# Fitting a minibinder to an acidic face of a NifU family protein

A surface crowded with carboxylates is awkward to bind. Aspartate and glutamate are well hydrated, so a partner that covers them must replace the lost water with salt bridges or hydrogen bonds, while also fitting any hydrocarbon exposed between them. That is the problem posed by this target, a SUF system NifU family Fe-S cluster assembly protein from Spirochaetales.

Target sequence: MTIEDELYREIILDNYKSKKNRGTLENATLKSEGANPSCGDELELFVELDGKTIKRATYEGAGCSICCASANMLCDAVSGRDLDEVRDVLRRFKAMLLEGGDADFPDELSDLEAMEGVKQYPVRIKCALLSWSTLELMLRKNEDAPQPGAQ

Starting binder, 91 residues: QNRRKQVVNTTPEKAQRLKNKRVGENMLVTEIRPGRFELEWRKPGSHSEKDIRKFLIIYKKGKLRLYPVKPDAESKRLAKEAIEKIKKVLQ

All structures and changes in binding here are computed, not measured. The site combines helical target residues, including Ile3, Glu4, Glu6, Leu7, Glu10 and Asp14, with an acidic loop from Asp102 to Glu108 and nearby Ser110 and Glu113. Each trial mutates the best binder so far, called the template, and is compared with it.

## Trial 1: p.Glu38Phe

Binder Glu38, on strand 4, rests against target Ile3 and is replaced by an aromatic residue. The predicted affinity with p.Glu38Phe trails that of the template. No reliable pose emerges, so poor accommodation of the ring is only a guess.

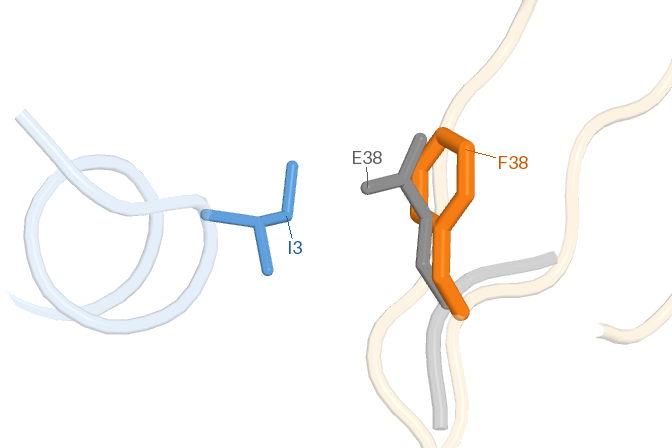
The p.Glu38Phe mutation beside target Ile3, with the old side chain gray, the new one orange and the target residue blue. The close-ups each come from a single predicted structure, whose polar contacts are dashed; the discussion ignores those that don't recur across predictions.

## Trial 2: p.Glu38Met

The same glutamate next to target Ile3 becomes a flexible methionine. This makes the binder bind worse in the prediction. Its placement is again uncertain, but hydrophobicity alone seems insufficient here.

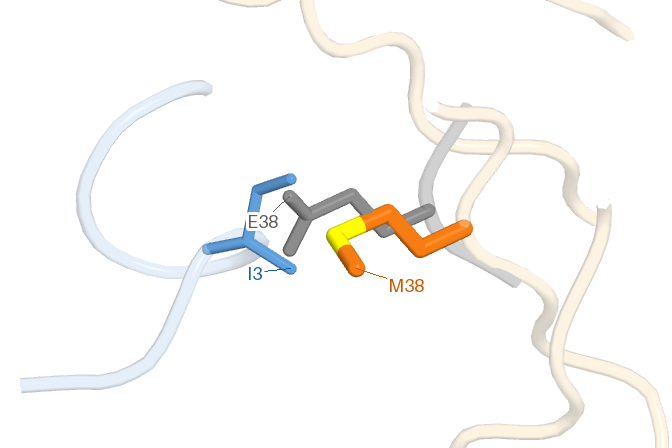
The p.Glu38Met mutation beside target Ile3.

## Trial 3: p.Arg33Lys and p.Arg36Tyr

Binder Arg33 and Arg36, on strands 3 and 4, both form salt bridges with target Glu4. The form carrying lysine and tyrosine in their places is expected to grip less tightly. The complex is not modelled with confidence. Weaker pairing with Glu4 is plausible, though neither mutation can be singled out.

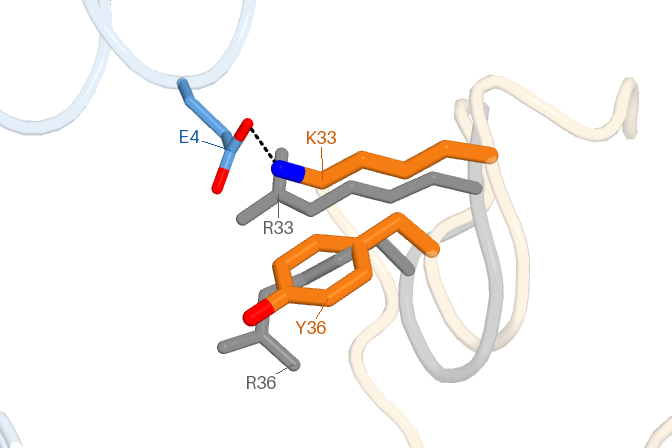
The p.Arg33Lys and p.Arg36Tyr mutations with target Glu4.

## Trial 4: p.Val69His

Val69, in a binder loop, nestles against target Ile3, Glu6 and Leu7. The calculations indicate that histidine here strongly disfavors complex formation. There is no dependable geometry to inspect, but a larger, polar ring probably suits this partly aliphatic patch poorly.

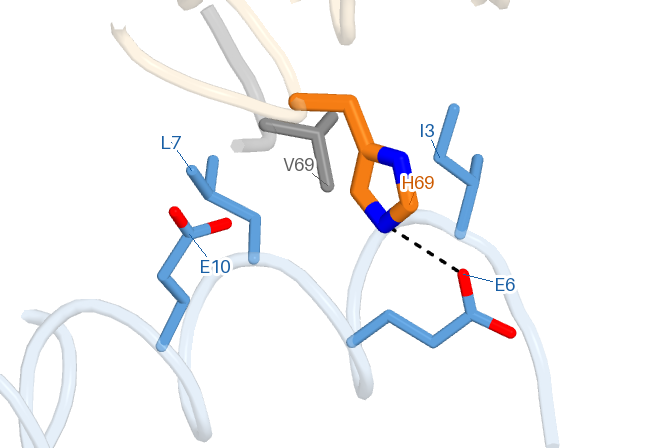
The p.Val69His mutation with target Ile3, Glu6, Leu7 and Glu10.

## Trial 5: p.Val7Arg and p.Arg36Met

Binder Val7, on strand 1, only grazes target Asp107, while binder Arg36 pairs with target Glu4. After they become arginine and methionine, the interface is predicted to be far less stable. No trustworthy pose results. Both trials that remove Arg36 fare badly, which hints that its charge matters, but each includes another mutation.

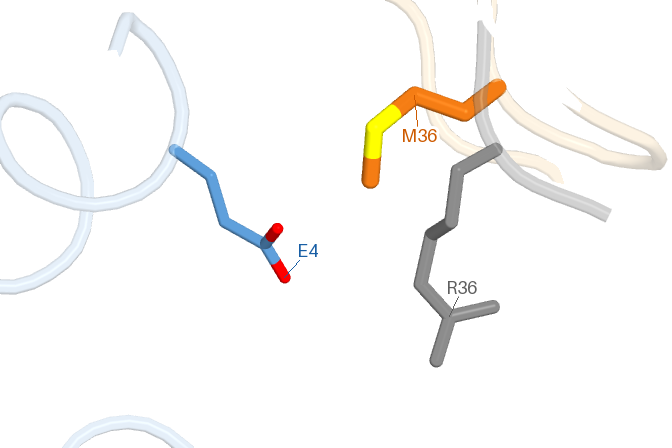
The p.Arg36Met mutation with target Glu4.

## Trial 6: p.Lys5Thr

Binder Lys5, in the N-terminal loop, lies against target Asp107 and hydrogen-bonds to its backbone and to target Ser110. The computed affinity with threonine falls below the template's. Thr5 only brushes those two residues, and a new contact between binder Ile32 and target Ile3 apparently fails to repay the lost hydrogen bonds.

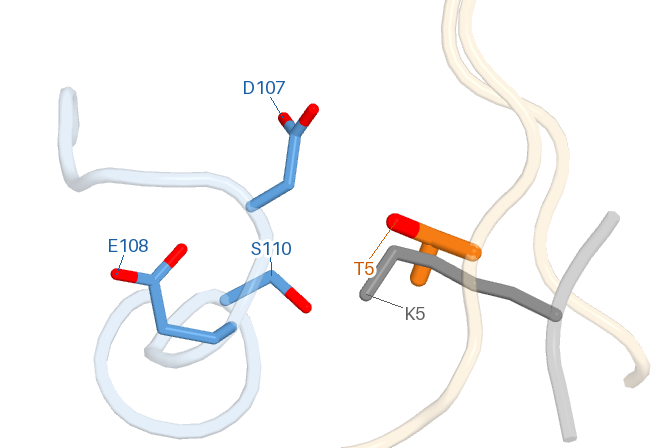
The p.Lys5Thr mutation with target Asp107, Glu108 and Ser110.

## Trial 7: p.Gln1His and p.Glu38Phe

The binder's terminal Gln1 touches target Asp76, and its Glu38 touches target Ile3. Substituting histidine and phenylalanine makes it a poorer binder by calculation. No contacts can be assigned reliably. Phenylalanine is already unfavorable alone, and histidine does not rescue it.

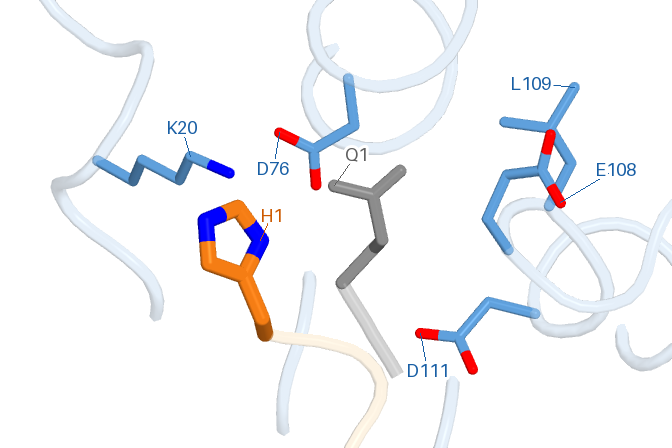
The p.Gln1His mutation with target Lys20, Asp76, Glu108, Leu109 and Asp111.

## Trial 8: p.Pro71Asn

Pro71, in a binder loop, scarcely reaches target Glu10 and Asp14. The asparagine form is predicted to grip more tightly and becomes the template. Asn71 hydrogen-bonds to target Asp14, a likely benefit since proline has no donor to offer.

Other contacts shift too and may contribute. Binder Lys5 and Lys54 gain salt bridges to target Asp107 and Glu6, respectively, while binder Lys63 loses its bridge to Asp107.

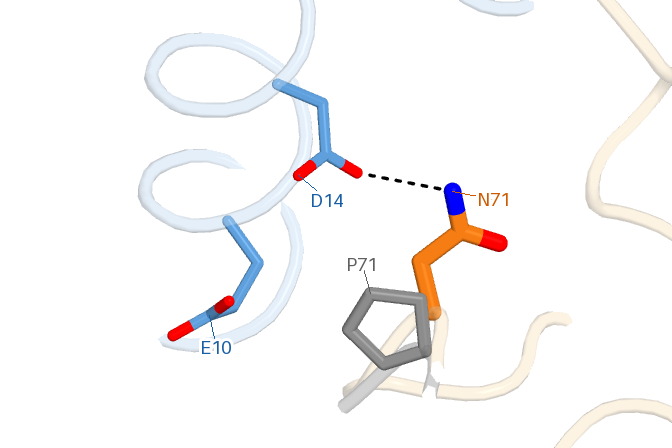
The p.Pro71Asn mutation with target Glu10 and Asp14.

## Trial 9: p.Arg3Tyr

In the new template, binder loop residue Arg3 leans on target Glu108. The calculations find tyrosine here roughly neutral toward complex formation, so the template stays. Tyr3 keeps the same contact, suggesting that it does not require a positive charge.

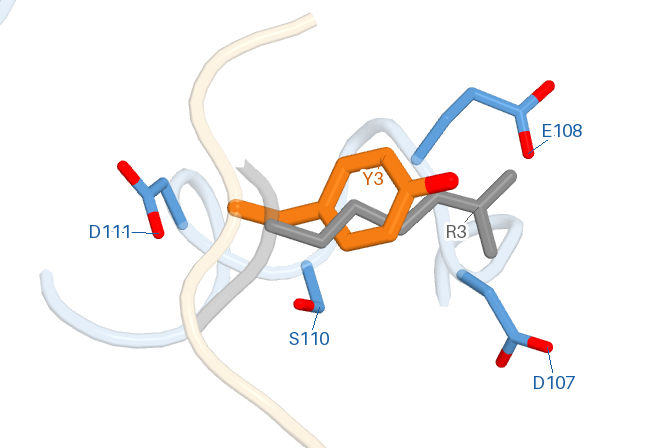
The p.Arg3Tyr mutation with target Asp107, Glu108, Ser110 and Asp111.

## Trial 10: p.Arg3Tyr and p.Glu38Leu

Tyrosine again replaces binder Arg3 beside target Glu108, and leucine replaces binder Glu38 beside target Ile3. The modelled interface is more stable, and both mutations are carried forward.

Tyr3 now has no persistent target contact, and Leu38 touches Ile3 only lightly. Elsewhere, binder Lys60 engages target Glu113 and the backbone of target Ala103. Since tyrosine alone is neutral, leucine appears to make the difference, at least alongside it. Removing a negative charge near an acidic target may help, but phenylalanine and methionine do that too. Leucine's shape or the changed background may therefore matter, and the contacts do not settle which.

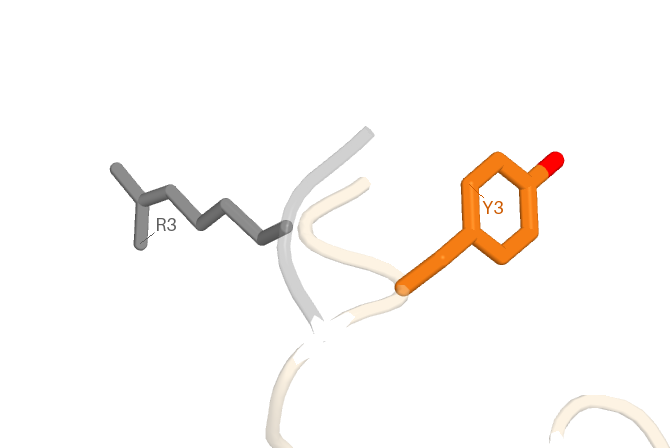
The p.Arg3Tyr mutation with the old binder overlaid on the new pose and no target residue near enough to draw.

## Trial 11: p.Lys5Pro

Binder Lys5 still lies against target Asp107, hydrogen-bonded to its backbone and to target Ser110. The predicted affinity conferred by proline far exceeds that of the template, and this variant takes its place.

Pro5 merely skims those residues. Binder Tyr3 settles against Asp107, while binder Tyr67 and Asn71 lose hydrogen bonds to target Ser110 and Asp14, respectively. These contacts hardly explain so large a gain. Threonine makes similarly faint contacts yet fares worse in its trial, so I suspect that proline's ring restrains the loop in a useful conformation.

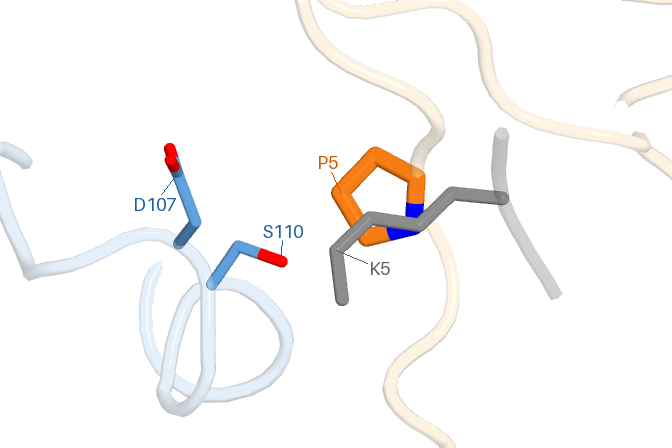
The p.Lys5Pro mutation with target Asp107 and Ser110.

## Trial 12: p.Lys63Leu

Binder Lys63, on strand 6, both packs against target Asp107 and forms a salt bridge with it. Leucine here is expected to make the design bind far worse. Leu63 retains the packing without the bridge, probably leaving a covered carboxylate short of a partner. Binder Tyr3 also moves from the acidic loop to target Leu7, Glu10 and Ile11.

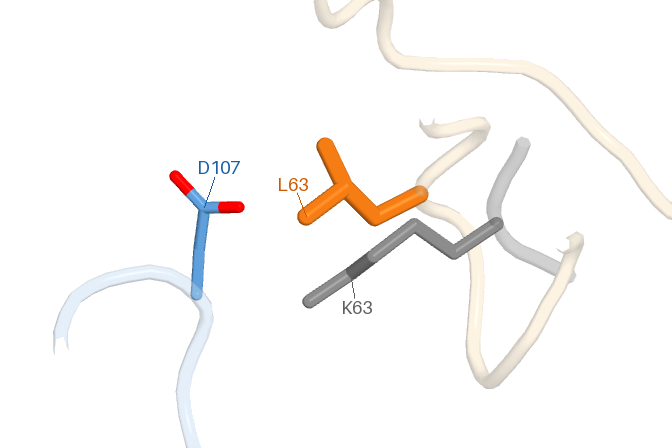
The p.Lys63Leu mutation with target Asp107.

## Trial 13: p.Arg65Glu

Also on strand 6, binder Arg65 lies against target Asp107, forms salt bridges with it and target Glu113, and hydrogen-bonds to the backbone of target Phe105. The glutamate form is computed to grip far less tightly. It yields no credible pose, but repulsion is the natural inference when an acid is placed between two others.

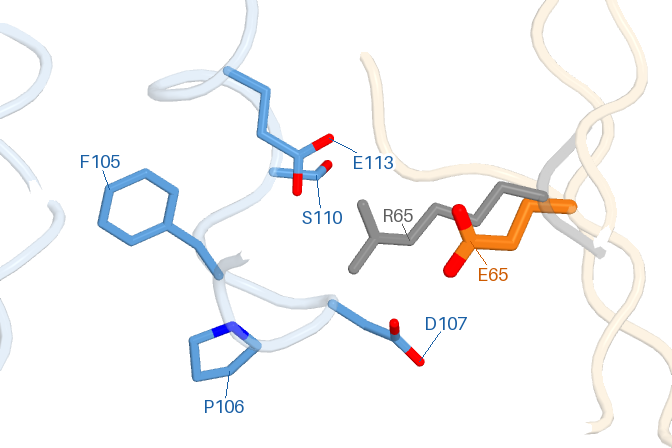
The p.Arg65Glu mutation with target Phe105, Pro106, Asp107, Ser110 and Glu113.

## Trial 14: p.Arg65Lys and p.Asn71Gln

Lysine replaces binder Arg65 at target Phe105, Asp107 and Glu113, while glutamine replaces binder Asn71, now only just in reach of target Asp14. The calculations indicate that the pair strongly disfavors complex formation.

Lys65 keeps both salt bridges but loses the backbone hydrogen bond and the packing against Asp107, and Gln71 finds no lasting contact. Arginine's flat guanidinium, with its several donors, may supply more than charge, although the second mutation could share the blame.

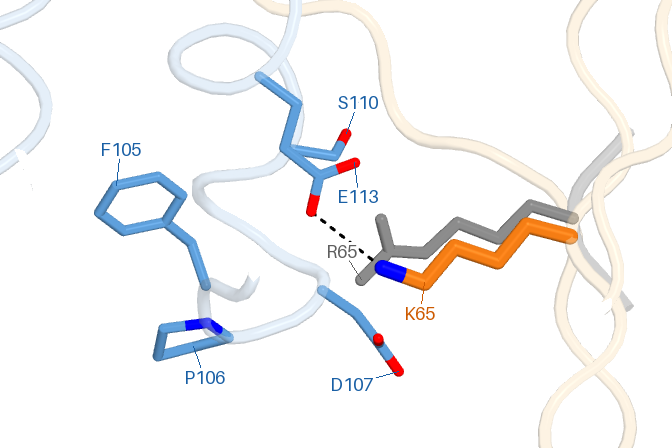
The p.Arg65Lys mutation with target Phe105, Pro106, Asp107, Ser110 and Glu113.

## Trial 15: p.Tyr3Arg and p.Pro5Leu

Binder Tyr3 rests on target Asp107 and Glu108, and binder Pro5 grazes target Asp107 and Ser110. With arginine and leucine in their places, the interface is predicted to be less stable. Arg3 has no consistent partner, while Leu5 packs against Asp107. The result fits a role for proline in shaping the loop, but losing the tyrosine contacts may also count.

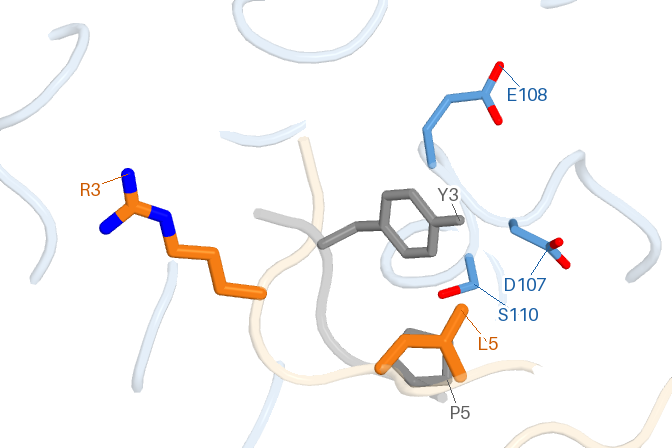
The p.Tyr3Arg and p.Pro5Leu mutations with target Asp107, Glu108 and Ser110.

## Trial 16: p.Ile32Val

Binder Ile32, on strand 3, makes glancing contact with target Ile3. The computed affinity with valine about equals that of the template, which is retained. Val32 touches just as lightly, so the missing carbon probably contributes little.

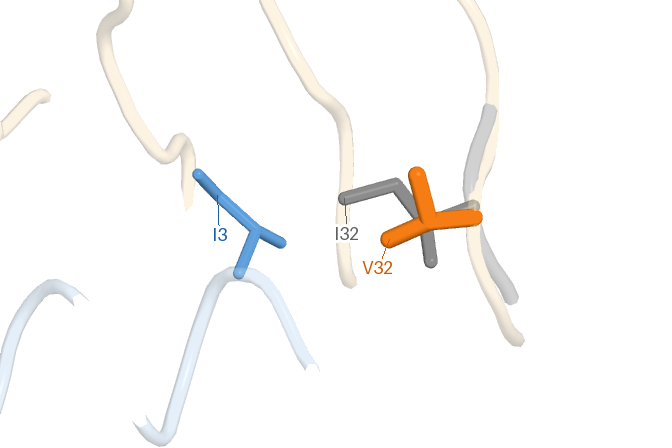
The p.Ile32Val mutation with target Ile3.

## Trial 17: p.Arg4Leu

Binder loop residue Arg4 lies along target Ile11 and forms a salt bridge with target Asp14. Leucine here makes the design bind worse in the prediction. Leu4 loses both contacts and only brushes target Asp107, while binder Tyr3 shifts to target Leu7, Glu10 and Ile11. Arginine likely fits because it offers both an aliphatic stem and a charged tip.

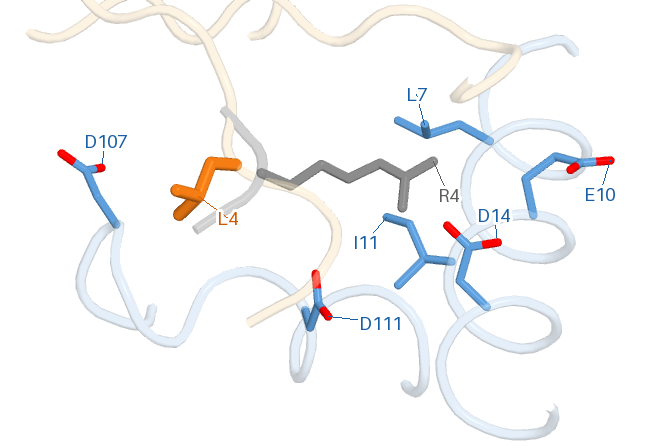
The p.Arg4Leu mutation with target Leu7, Glu10, Ile11, Asp14, Asp107 and Asp111.

## What this target wants from a binder

The best design overall comes from trial 11. It carries p.Arg3Tyr, p.Lys5Pro, p.Glu38Leu and p.Pro71Asn, and is predicted to bind far better than the start.

Final sequence: QNYRPQVVNTTPEKAQRLKNKRVGENMLVTEIRPGRFLLEWRKPGSHSEKDIRKFLIIYKKGKLRLYPVKNDAESKRLAKEAIEKIKKVLQ

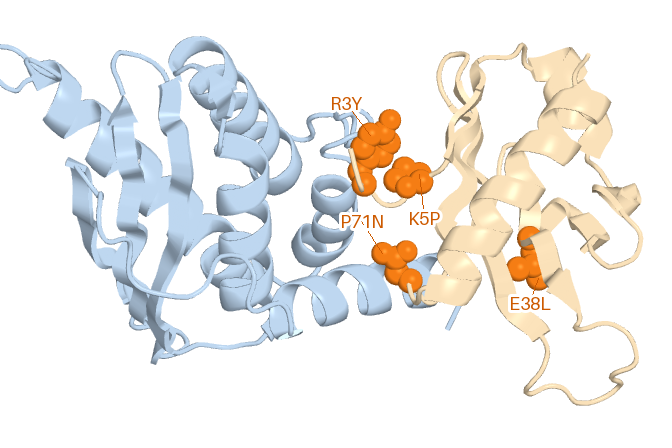
The whole final complex, with the target pale blue, the binder pale orange and side chains that differ from the start as orange spheres.

The predictions favor positive side chains placed against particular target acids: binder Lys63 at Asp107, Arg65 between Asp107 and Glu113, and Arg4 at Asp14. Binder Arg33 and Arg36 at target Glu4 also look worth keeping, though they are tested only in double mutants.

Around target Ile3 and Leu7, the favored design presents a nonpolar patch of binder Leu38, Leu56, Tyr67 and Val69. In the binder's loops, the predictions prefer proline at 5, probably for its backbone shape, and asparagine over proline at 71. Positions 3 and 32 appear more tolerant.

The predictions argue against neutralizing or reversing the binder's key positive charges, or assuming that lysine can stand in for Arg65. They also disfavor histidine at 69, threonine at 5, and phenylalanine or methionine at 38, at least in the starting background.